# Design review of a minibinder against an HTH HARE-type domain-containing protein

The target was an HTH HARE-type domain-containing protein.

Target sequence: MARRVTSGELTLGAVLVRLEEREREIAAQAEETREQITRLTAVLDELGRAAEEVRITRKTLLELPDPAPPAPSASAPELPDGAAYQEIMAVFAQAGGPLRARGVCEAMDLEPAPNNINNVRLKLKRLTGRNILAETEPGLFALPRP

Starting binder sequence: SERELLEEIRNLFIAMRVLRRLAQEAETAEELDEIWDAQYRLEVRAEEVLRALRDERAKRRGAREFRRLSREFEEAFAEQAREVRRAAQ

A model of the two together, with the target as the first chain:
């Protein structure tokens, strides 16, 4: 019979081939697992650094001294150096009313992306700290009234 | 001290970087305003610390220069005292 195969021949030859295949599969899975452990260890180290930076940031913010009032100017407030500050002041001179950082950003023909708005807002806060602008409500800036 | 000022400026720089990331993730104008207020306070403090660092380094250089000049004066004074004694003989 063409289909008659002894149990011993199937067990020995076929089993040895399957065992060799199994060994290669296990070795491949072990190597993949080692590579993943390496990647996850690097992620864990980065998370540890990030957590430490957050801890330092919280401590630093909590330890900041109370803000001092801006020193009064003996004459007209001095505008900080830079074309961006001059452009912001031109925007307020033309606006006729209070503006938020987004409105200033748009008036300067900047894309209203978070980075641009954040940079403009920082400058508005600096100008307010120098009494060149007034913050009439949180986040709302205007030229000071005489 | 200079070392304490350097540590403080390092921590301020870290805090500014973390807040910059938070500002990029902010979802509301109110959240952005709060983060920018904190960043402004950090910048003001950093300017104060940098000024203090410059002053501390200048004081160290000035003290070294003063000690050098003081030694030169003492040497000149001692030489003149020797000349006065020789002339009196």
């Amino acid at each position: 019979m063409a289909r008659r195969v002894t149990s011993g021949e199937l067990t020995l030859g076929a089993v040895l081939v399957r065992l060799e295949e199994r060994e290669r599969e296990i070795a491949a899975q072990a190597e993949e697992t080692r590579e993943q452990i390496t990647r996850l260890t690097a992620v864990l180290d980065e998370l540890g650094r990030a957590a430490e930076e957050v801890r330092i940031t919280r401590k630093t913010l909590l330890e900041l001294p109370d803000p001092a009032p801006p020193a009064p100017s003996a004459s007209a407030p001095e505008l900080p150096d830079g074309a961006a500050y001059q452009e912001i002041m031109a925007v307020f001179a033309q606006a006729g009313g209070p503006l938020r950082a987004r409105g200033v950003c748009e008036a300067m023909d900047l894309e209203p992306a978070p980075n641009n708005i954040n940079n403009v807002r920082l400058k508005l806060k600096r100008l307010t700290g120098r009494n060149i602008l007034a913050e009439t409500e949180p986040g709302l800036f205007a030229l000071p009234r005489p | 001290s200079e070392r304490e000022l350097l540590e403080e400026i390092r921590n301020l720089f870290i805090a500014m970087r973390v807040l910059r990331r938070l500002a990029q993730e902010a979802e509301t104008a109110e959240e952005l305003d709060e983060i920018w207020d904190a960043q402004y306070r950090l910048e003001v403090r950093a300017e104060e610390v940098l000024r203090a660092l410059r002053d501390e380094r200048a004081k160290r250089r000035g003290a070294r220069e003063f000690r050098r000049l003081s030694r030169e004066f003492e040497e000149a004074f001692a030489e003149q005292a020797r000349e006065v004694r020789r002339a009196a003989q």

All structures and binding effects described here are computed predictions, not laboratory measurements.

## Trial 1: Ile14Phe

Ile14Phe was computed to be unfavorable against the starting design, which served as the baseline. In the binder's first helix, Ile14 had rested against target Glu53 and Ile56. With phenylalanine there, the binder could not be placed reliably. Both side chains are hydrophobic, so the size or shape of the ring was the likely problem.

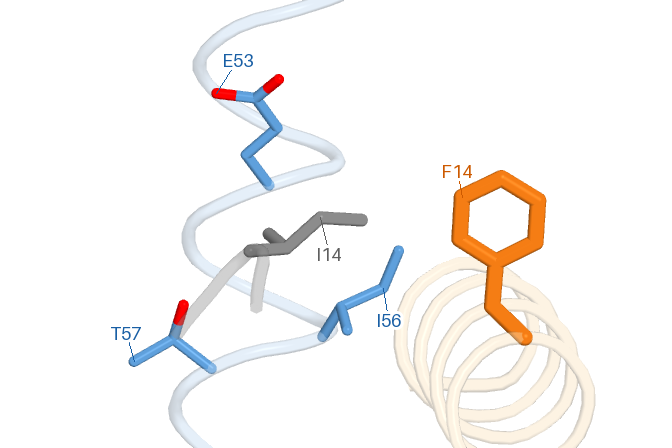
Ile14Phe overlaid on the earlier pose, with the old side chain in gray, the new one in orange, and target Glu53, Ile56 and Thr57 in blue. Only one of the repeated predictions is pictured each time, with dashes for its possible hydrogen bonds; some don't hold up in repeat predictions, and the text doesn't count them.

## Trial 2: Trp36Glu

The computed effect of Trp36Glu was about neutral, and the baseline stayed. The tryptophan, in the binder's second helix, had lain against target Asn118, Arg121 and Leu122. Glutamate held no lasting contact, even with that arginine, and the binder moved on the target. Losing so large a side chain at no clear cost suggested that its packing was dispensable in the starting design.

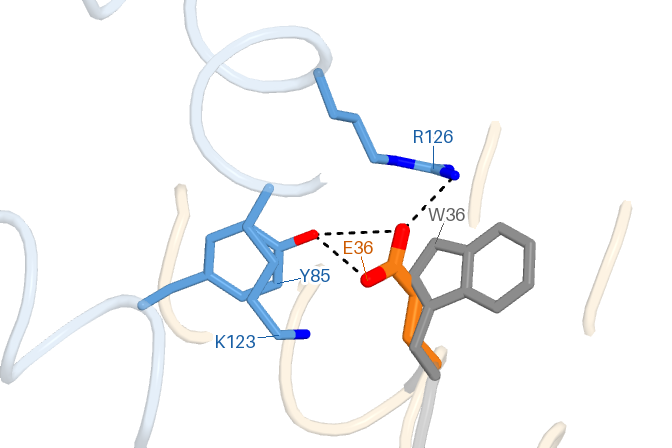
Trp36Glu with target Tyr85, Lys123 and Arg126, the old binder overlaid on the new pose.

## Trial 3: Ile14His

Ile14His was computed to be strongly unfavorable. Where the first-helix isoleucine had met target Glu53 and Ile56, histidine left the complex without a dependable predicted arrangement. Like phenylalanine, it replaces a branched side chain with a flat ring, and its added polarity may explain the larger penalty.

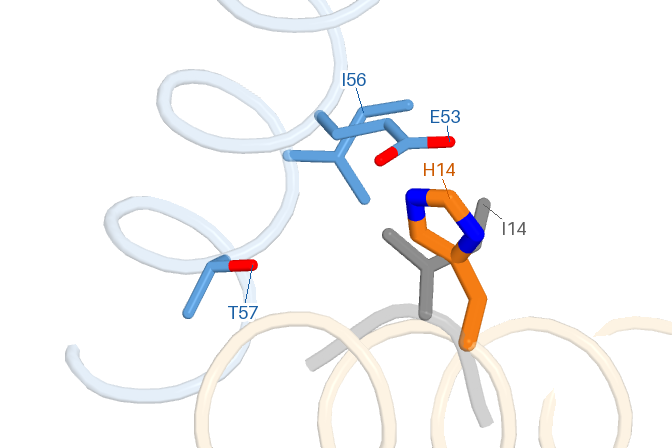
Ile14His overlaid on the earlier pose, beside target Glu53, Ile56 and Thr57.

## Trial 4: Trp36Met

Trp36Met made little computed difference and was not adopted. From the second helix, methionine reached the same target residues as tryptophan: Asn118, Arg121 and Leu122. A flexible nonpolar chain could apparently stand in for the ring, although the similar result with glutamate argued that preserving these contacts mattered little here.

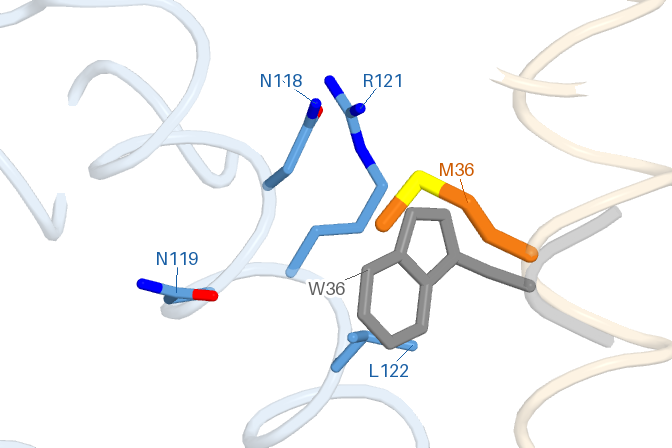
Trp36Met beside target Asn118, Asn119, Arg121 and Leu122.

## Trial 5: Gln24Asn

Gln24Asn was computed to be essentially neutral, leaving the baseline in place. The glutamine, in the binder's first helix, had only grazed target Asn115 and Asn118, and the shorter amide grazed Asn115 alone. Binder Arg45 also lost its contact with target Pro65. Neither loss appeared to carry much weight.

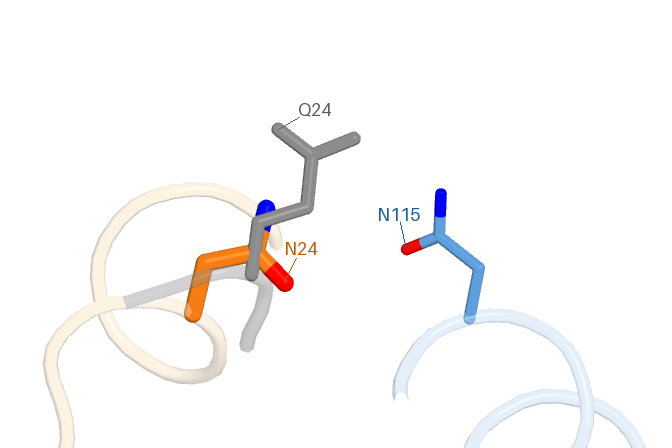
Gln24Asn beside target Asn115.

## Trial 6: Ala15Tyr

For Ala15Tyr, the computed effect was strongly unfavorable. The alanine's methyl group had sat against target Thr57 and Thr60, and the tyrosine variant gave no trustworthy binding pose. The binder's first helix probably approached these threonines too closely to leave room for an aromatic ring.

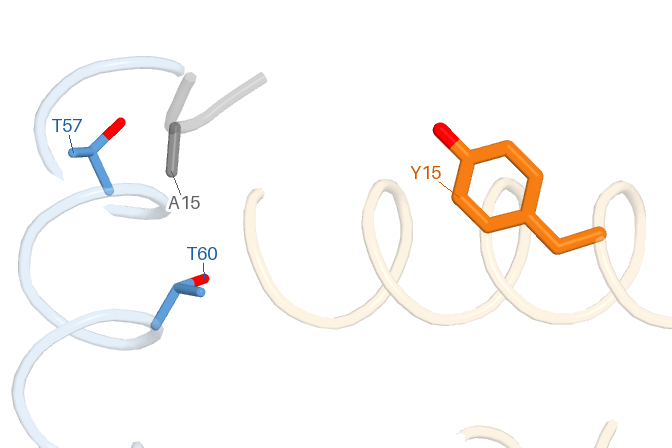
Ala15Tyr overlaid on the earlier pose, beside target Thr57 and Thr60.

## Trial 7: Glu75Asp

Glu75Asp came out about level with the baseline in the predictions and was not kept. Neither acid at this third-helix position made a persistent contact with the target. Shortening such a side chain while preserving its charge would be expected to matter little.

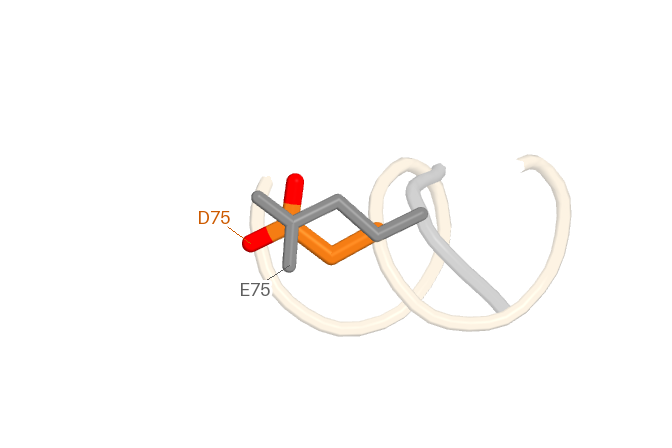
Glu75Asp with the old binder overlaid on the new pose and no target residue near enough to draw.

## Trial 8: Arg41Leu

Arg41Leu was computed to be unfavorable. Arg41, in the binder's second helix, had packed against target Leu64 and Pro67 and hydrogen-bonded to the backbone of target Pro65. The leucine variant's placement was uncertain. Leucine offers nonpolar surface but lacks arginine's reach and side-chain hydrogen-bond donors, and either loss could have mattered along this target loop.

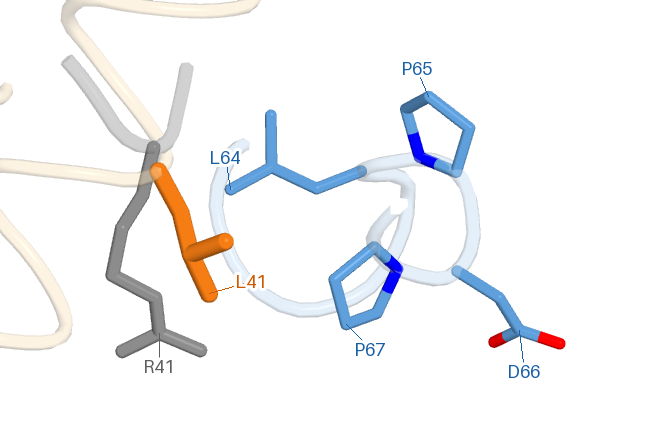
Arg41Leu beside target Leu64, Pro65, Asp66 and Pro67.

## Trial 9: Arg21Lys

With Arg21Lys, predicted binding was about unchanged, so the baseline stood. This first-helix position had no stable partner on the target as either arginine or lysine. The change also preserved the positive charge, which was consistent with its lack of effect.

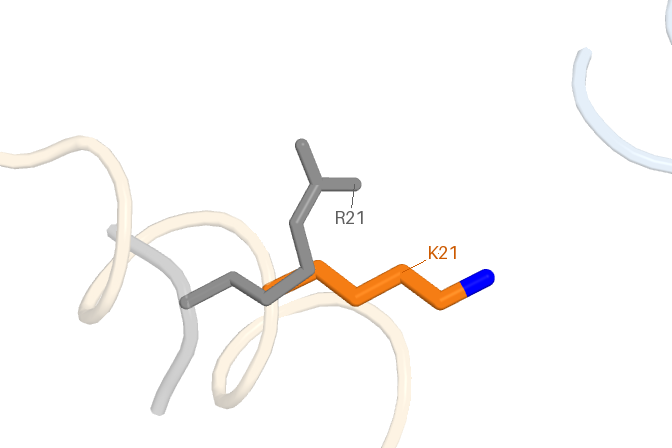
Arg21Lys, with no target residue near enough to draw.

## Trial 10: Leu42Asn

The computed outcome of Leu42Asn was unfavorable. Leu42 on the binder's second helix had nestled against target Leu61 and Leu64, whereas the asparagine variant yielded no reliable pose. A short amide is probably a poor match for this hydrophobic patch, since the leucine side chains cannot replace the hydrogen bonds it would give up with water.

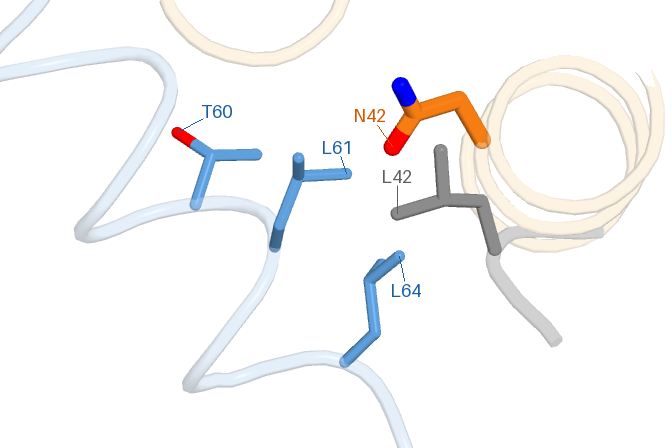
Leu42Asn beside target Thr60, Leu61 and Leu64.

## Trial 11: Arg85Ala

Arg85Ala was computed to be strongly favorable and became the new baseline. The arginine, in the binder's third helix, had made no consistent target contact. Alanine packed against target Glu137, and the binder settled into a different pose. Binder Leu32 now met target Pro138, binder Tyr40 met target Asn118, and binder Asp37 formed a salt bridge with target Arg121. The salt bridge from binder Arg17 to target Glu53 was lost.

Charge alone would have recommended arginine near a glutamate. Size seems to have mattered more: the small side chain may have let the third helix approach the target strand carrying Glu137, bringing the second helix into new contacts as well.

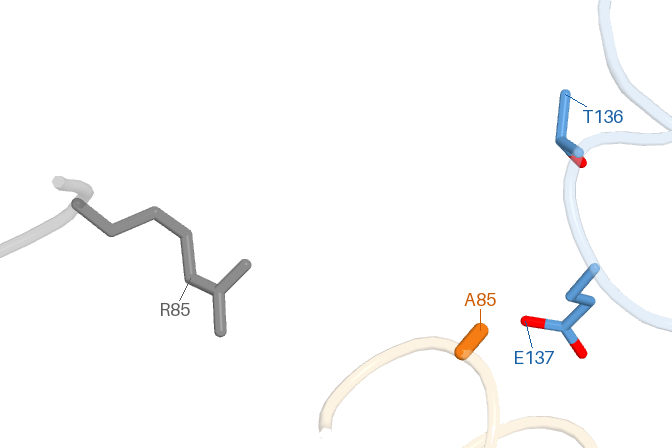
Arg85Ala with target Thr136 and Glu137, the old binder overlaid on the new pose.

## Trial 12: Glu47Tyr

Against the baseline now carrying Arg85Ala, Glu47Tyr was computed to be strongly unfavorable. The second-helix glutamate had leaned on target Pro114. Although aromatic rings often stack well on proline, tyrosine found no lasting contact. The binder shifted, its Leu32 leaving target Pro138 and its Asp33 losing a salt bridge to target Lys125, while its Arg17 rejoined target Glu53. This looked like a partial return to the starting arrangement.

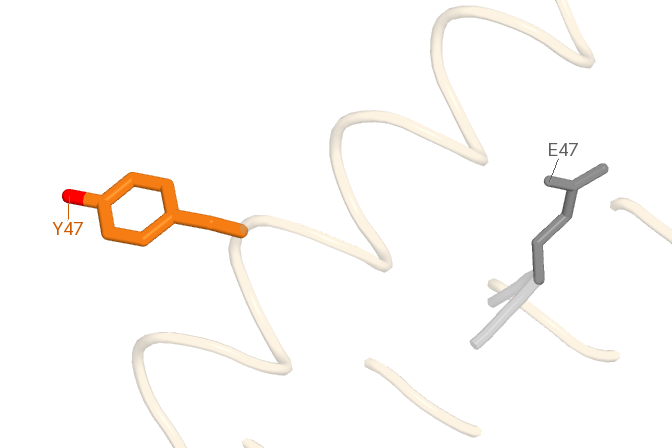
Glu47Tyr with the old binder overlaid on the new pose and no target residue within drawing range.

## Trial 13: Arg82Glu

Arg82Glu had a strongly unfavorable computed effect. Arg82, in the binder's third helix, had sat near the like charge of target Arg100, so reversing its charge might have created an attraction. Instead, glutamate had no steady partner and the pose moved. Binder Leu32 and Asp33 parted from target Pro138 and Lys125, respectively, and binder Arg17 paired with target Glu53 again. The contacts did not explain why removing an apparent repulsion cost so much.

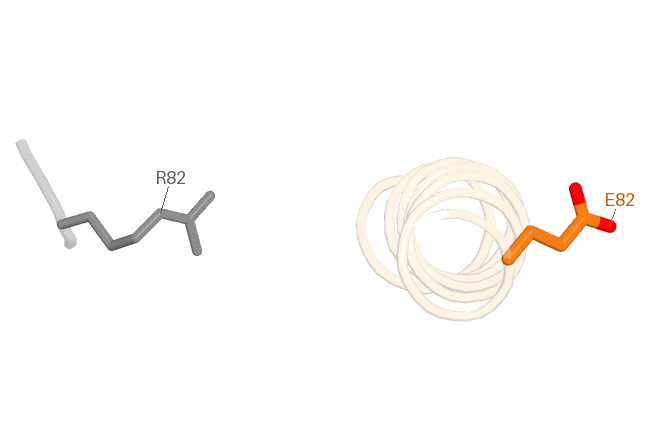
Arg82Glu with the old binder overlaid on the new pose and no target residue close enough to show.

## Trial 14: Leu12His

Leu12His was computed to be highly unfavorable. The first-helix leucine had packed against target Thr60, a contact histidine did not maintain. In the altered pose, binder Leu32, Tyr40 and Glu43 lost their respective contacts with target Pro138, Asn118 and Pro114. Gains elsewhere, including binder Leu19 against target Leu61, did not compensate. The leucine's nonpolar fit may have helped set the angle of the whole binder.

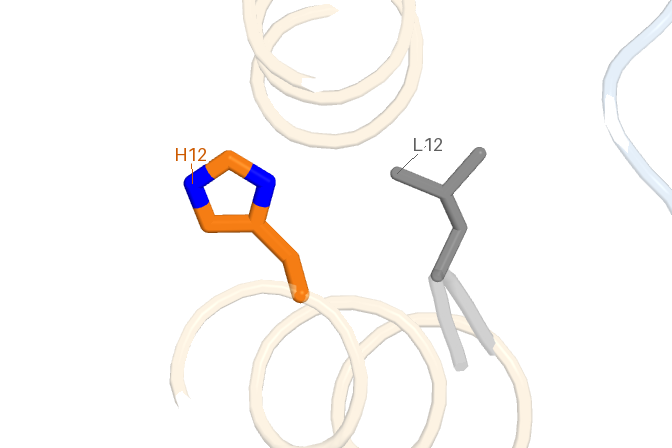
Leu12His with the old binder overlaid on the new pose and no target residue near enough to draw.

## Trial 15: Glu43Gln

The prediction for Glu43Gln was strongly unfavorable. Glu43, in the binder's second helix, had rested on target Pro114, while glutamine only brushed target Leu122 and Arg126 in a shifted pose. Salt bridges from binder Asp33 to target Lys125 and from binder Asp37 to target Arg121 disappeared. Since the two side chains are similar in size, the negative charge may have helped position this helix along a basic stretch of the target.

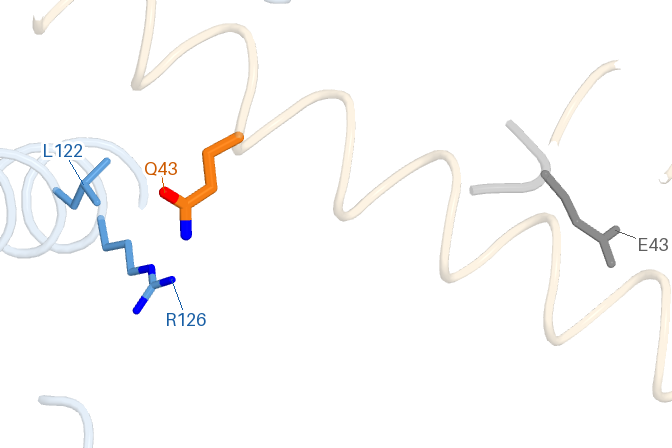
Glu43Gln with target Leu122 and Arg126, the old binder overlaid on the new pose.

## Trial 16: Ala15Ser

Ala15Ser was computed to be strongly unfavorable. Serine kept the first-helix contacts with target Thr57 and Thr60, yet the binder moved. Its Leu12 came off target Thr60, its Leu32 left target Pro138, and its Asp33 lost target Lys125. Together with the tyrosine result on the starting design, this suggested a close fit that tolerated little added bulk or polarity.

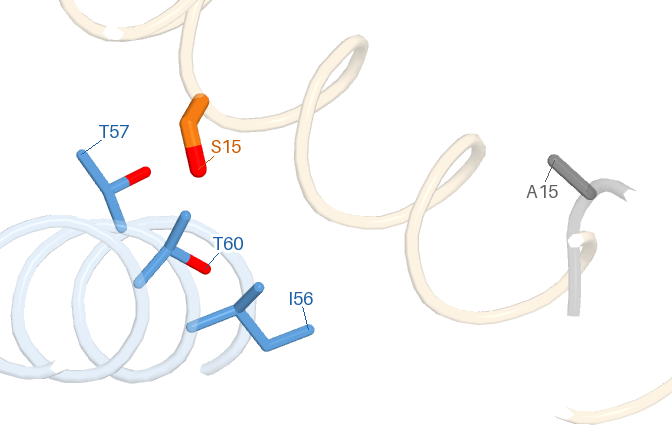
Ala15Ser with target Ile56, Thr57 and Thr60, the old binder overlaid on the new pose.

## Trial 17: Ala29Glu

Ala29Glu was computed to be unfavorable by a wide margin. The alanine, early in the binder's second helix, had just reached target Pro138, and glutamate instead made a glancing contact with target Arg100. As the pose changed, binder Asp33 switched its salt bridge from target Lys125 to Arg100, and binder Leu32 left target Pro138. The longer, charged side chain may have fitted poorly beside that proline or encouraged a competing arrangement.

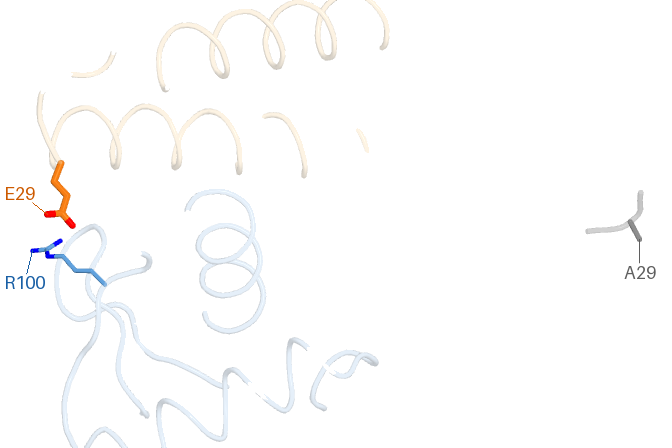
Ala29Glu with target Arg100, the old binder overlaid on the new pose.

## Trial 18: Phe77Trp

For Phe77Trp, the computed result was highly unfavorable. The third-helix phenylalanine had packed against target Pro138, but tryptophan made no sustained contact, perhaps because its larger ring did not fit. The binder shifted, its Leu32 losing target Pro138 and its Arg17 regaining target Glu53. That exchange had accompanied every change since Glu47Tyr, suggesting that these large penalties shared a cause in the loss of the baseline's pose.

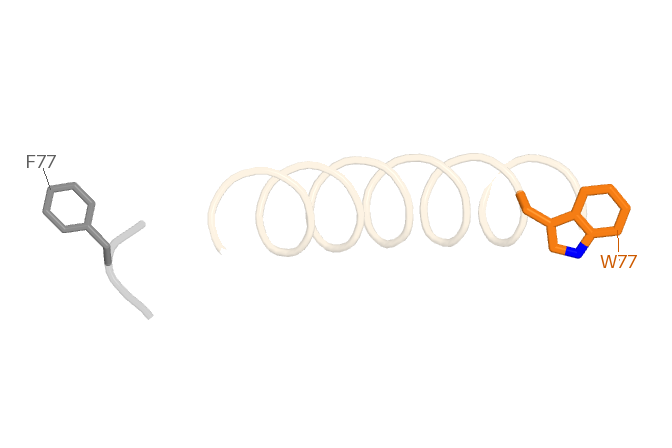
Phe77Trp with the old binder overlaid on the new pose and no target residue close enough to show.

## Trial 19: Asn11Asp

Asn11Asp was computed to be favorable and was carried forward. Aspartate packed against target Ile56 from the first helix, as asparagine had. The differences lay elsewhere: binder Ala29 settled onto target Pro138, binder Phe77 lost its contact with that proline, and binder Tyr40 gained a hydrogen bond to target Asn115. The change added a negative charge with little difference in shape, but the aspartate formed no salt bridge with the target. Its own contacts therefore did not explain the gain, which may have come from small adjustments across the interface.

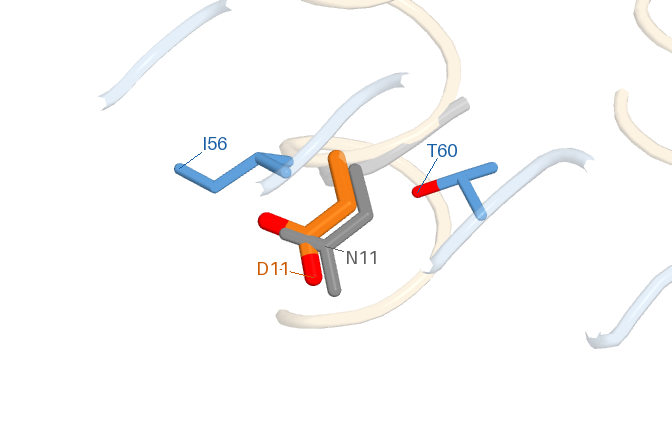
Asn11Asp beside target Ile56 and Thr60.

## The design with Asn11Asp/Arg85Ala

The best design overall carried Asn11Asp/Arg85Ala. It was computed to be far more favorable than the starting design, and its interface was predicted with confidence.

Final binder sequence: SERELLEEIRDLFIAMRVLRRLAQEAETAEELDEIWDAQYRLEVRAEEVLRALRDERAKRRGAREFRRLSREFEEAFAEQAREVARAAQ

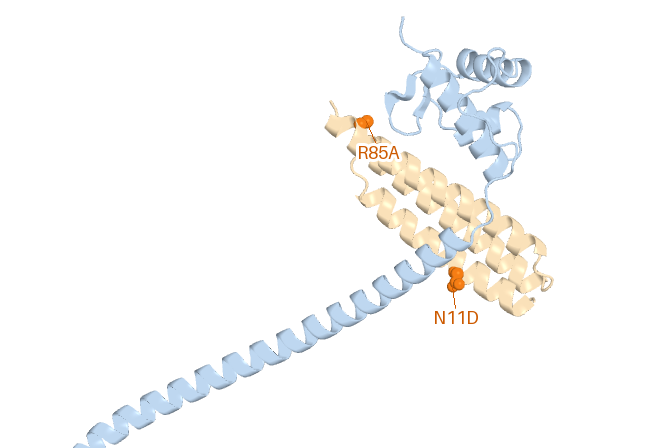
The whole final complex, with the target in pale blue, the binder in pale orange and the Asn11Asp/Arg85Ala side chains as orange spheres.

## What this target wants from a binder

Along the target's Glu53 to Leu64 stretch, the predictions favored closely fitting aliphatic side chains: binder Leu12, Ile14, Ala15 and Leu42. Every aromatic or polar replacement tried at those positions was unfavorable. Nearby, aspartate was preferred to asparagine at binder position 11, and binder Arg41, with its hydrogen bond to the target backbone, was preferred to leucine.

Near target Glu137 and Pro138, the predictions favored a small residue at binder position 85, where alanine gave the largest gain. In that setting, binder Ala29, Phe77 and Arg82 each outperformed the one alternative tried. The second helix presented acids, with binder Glu43 and Glu47 against target Pro114, binder Asp33 paired with target Arg121 and Lys125, and binder Asp37 also paired with that arginine. These two aspartates, like binder Leu32 and Tyr40, were never changed, so their importance rested on modelled contacts alone. Binder positions 21, 24, 36 and 75 tolerated changes, but were tested only in the starting design.

The predictions argued against adding bulk at close contacts, neutralizing binder Glu43, or reversing a charge merely because a like charge lay nearby. They favored preserving the pose with binder Leu32 on target Pro138, even at the cost of the salt bridge between binder Arg17 and target Glu53.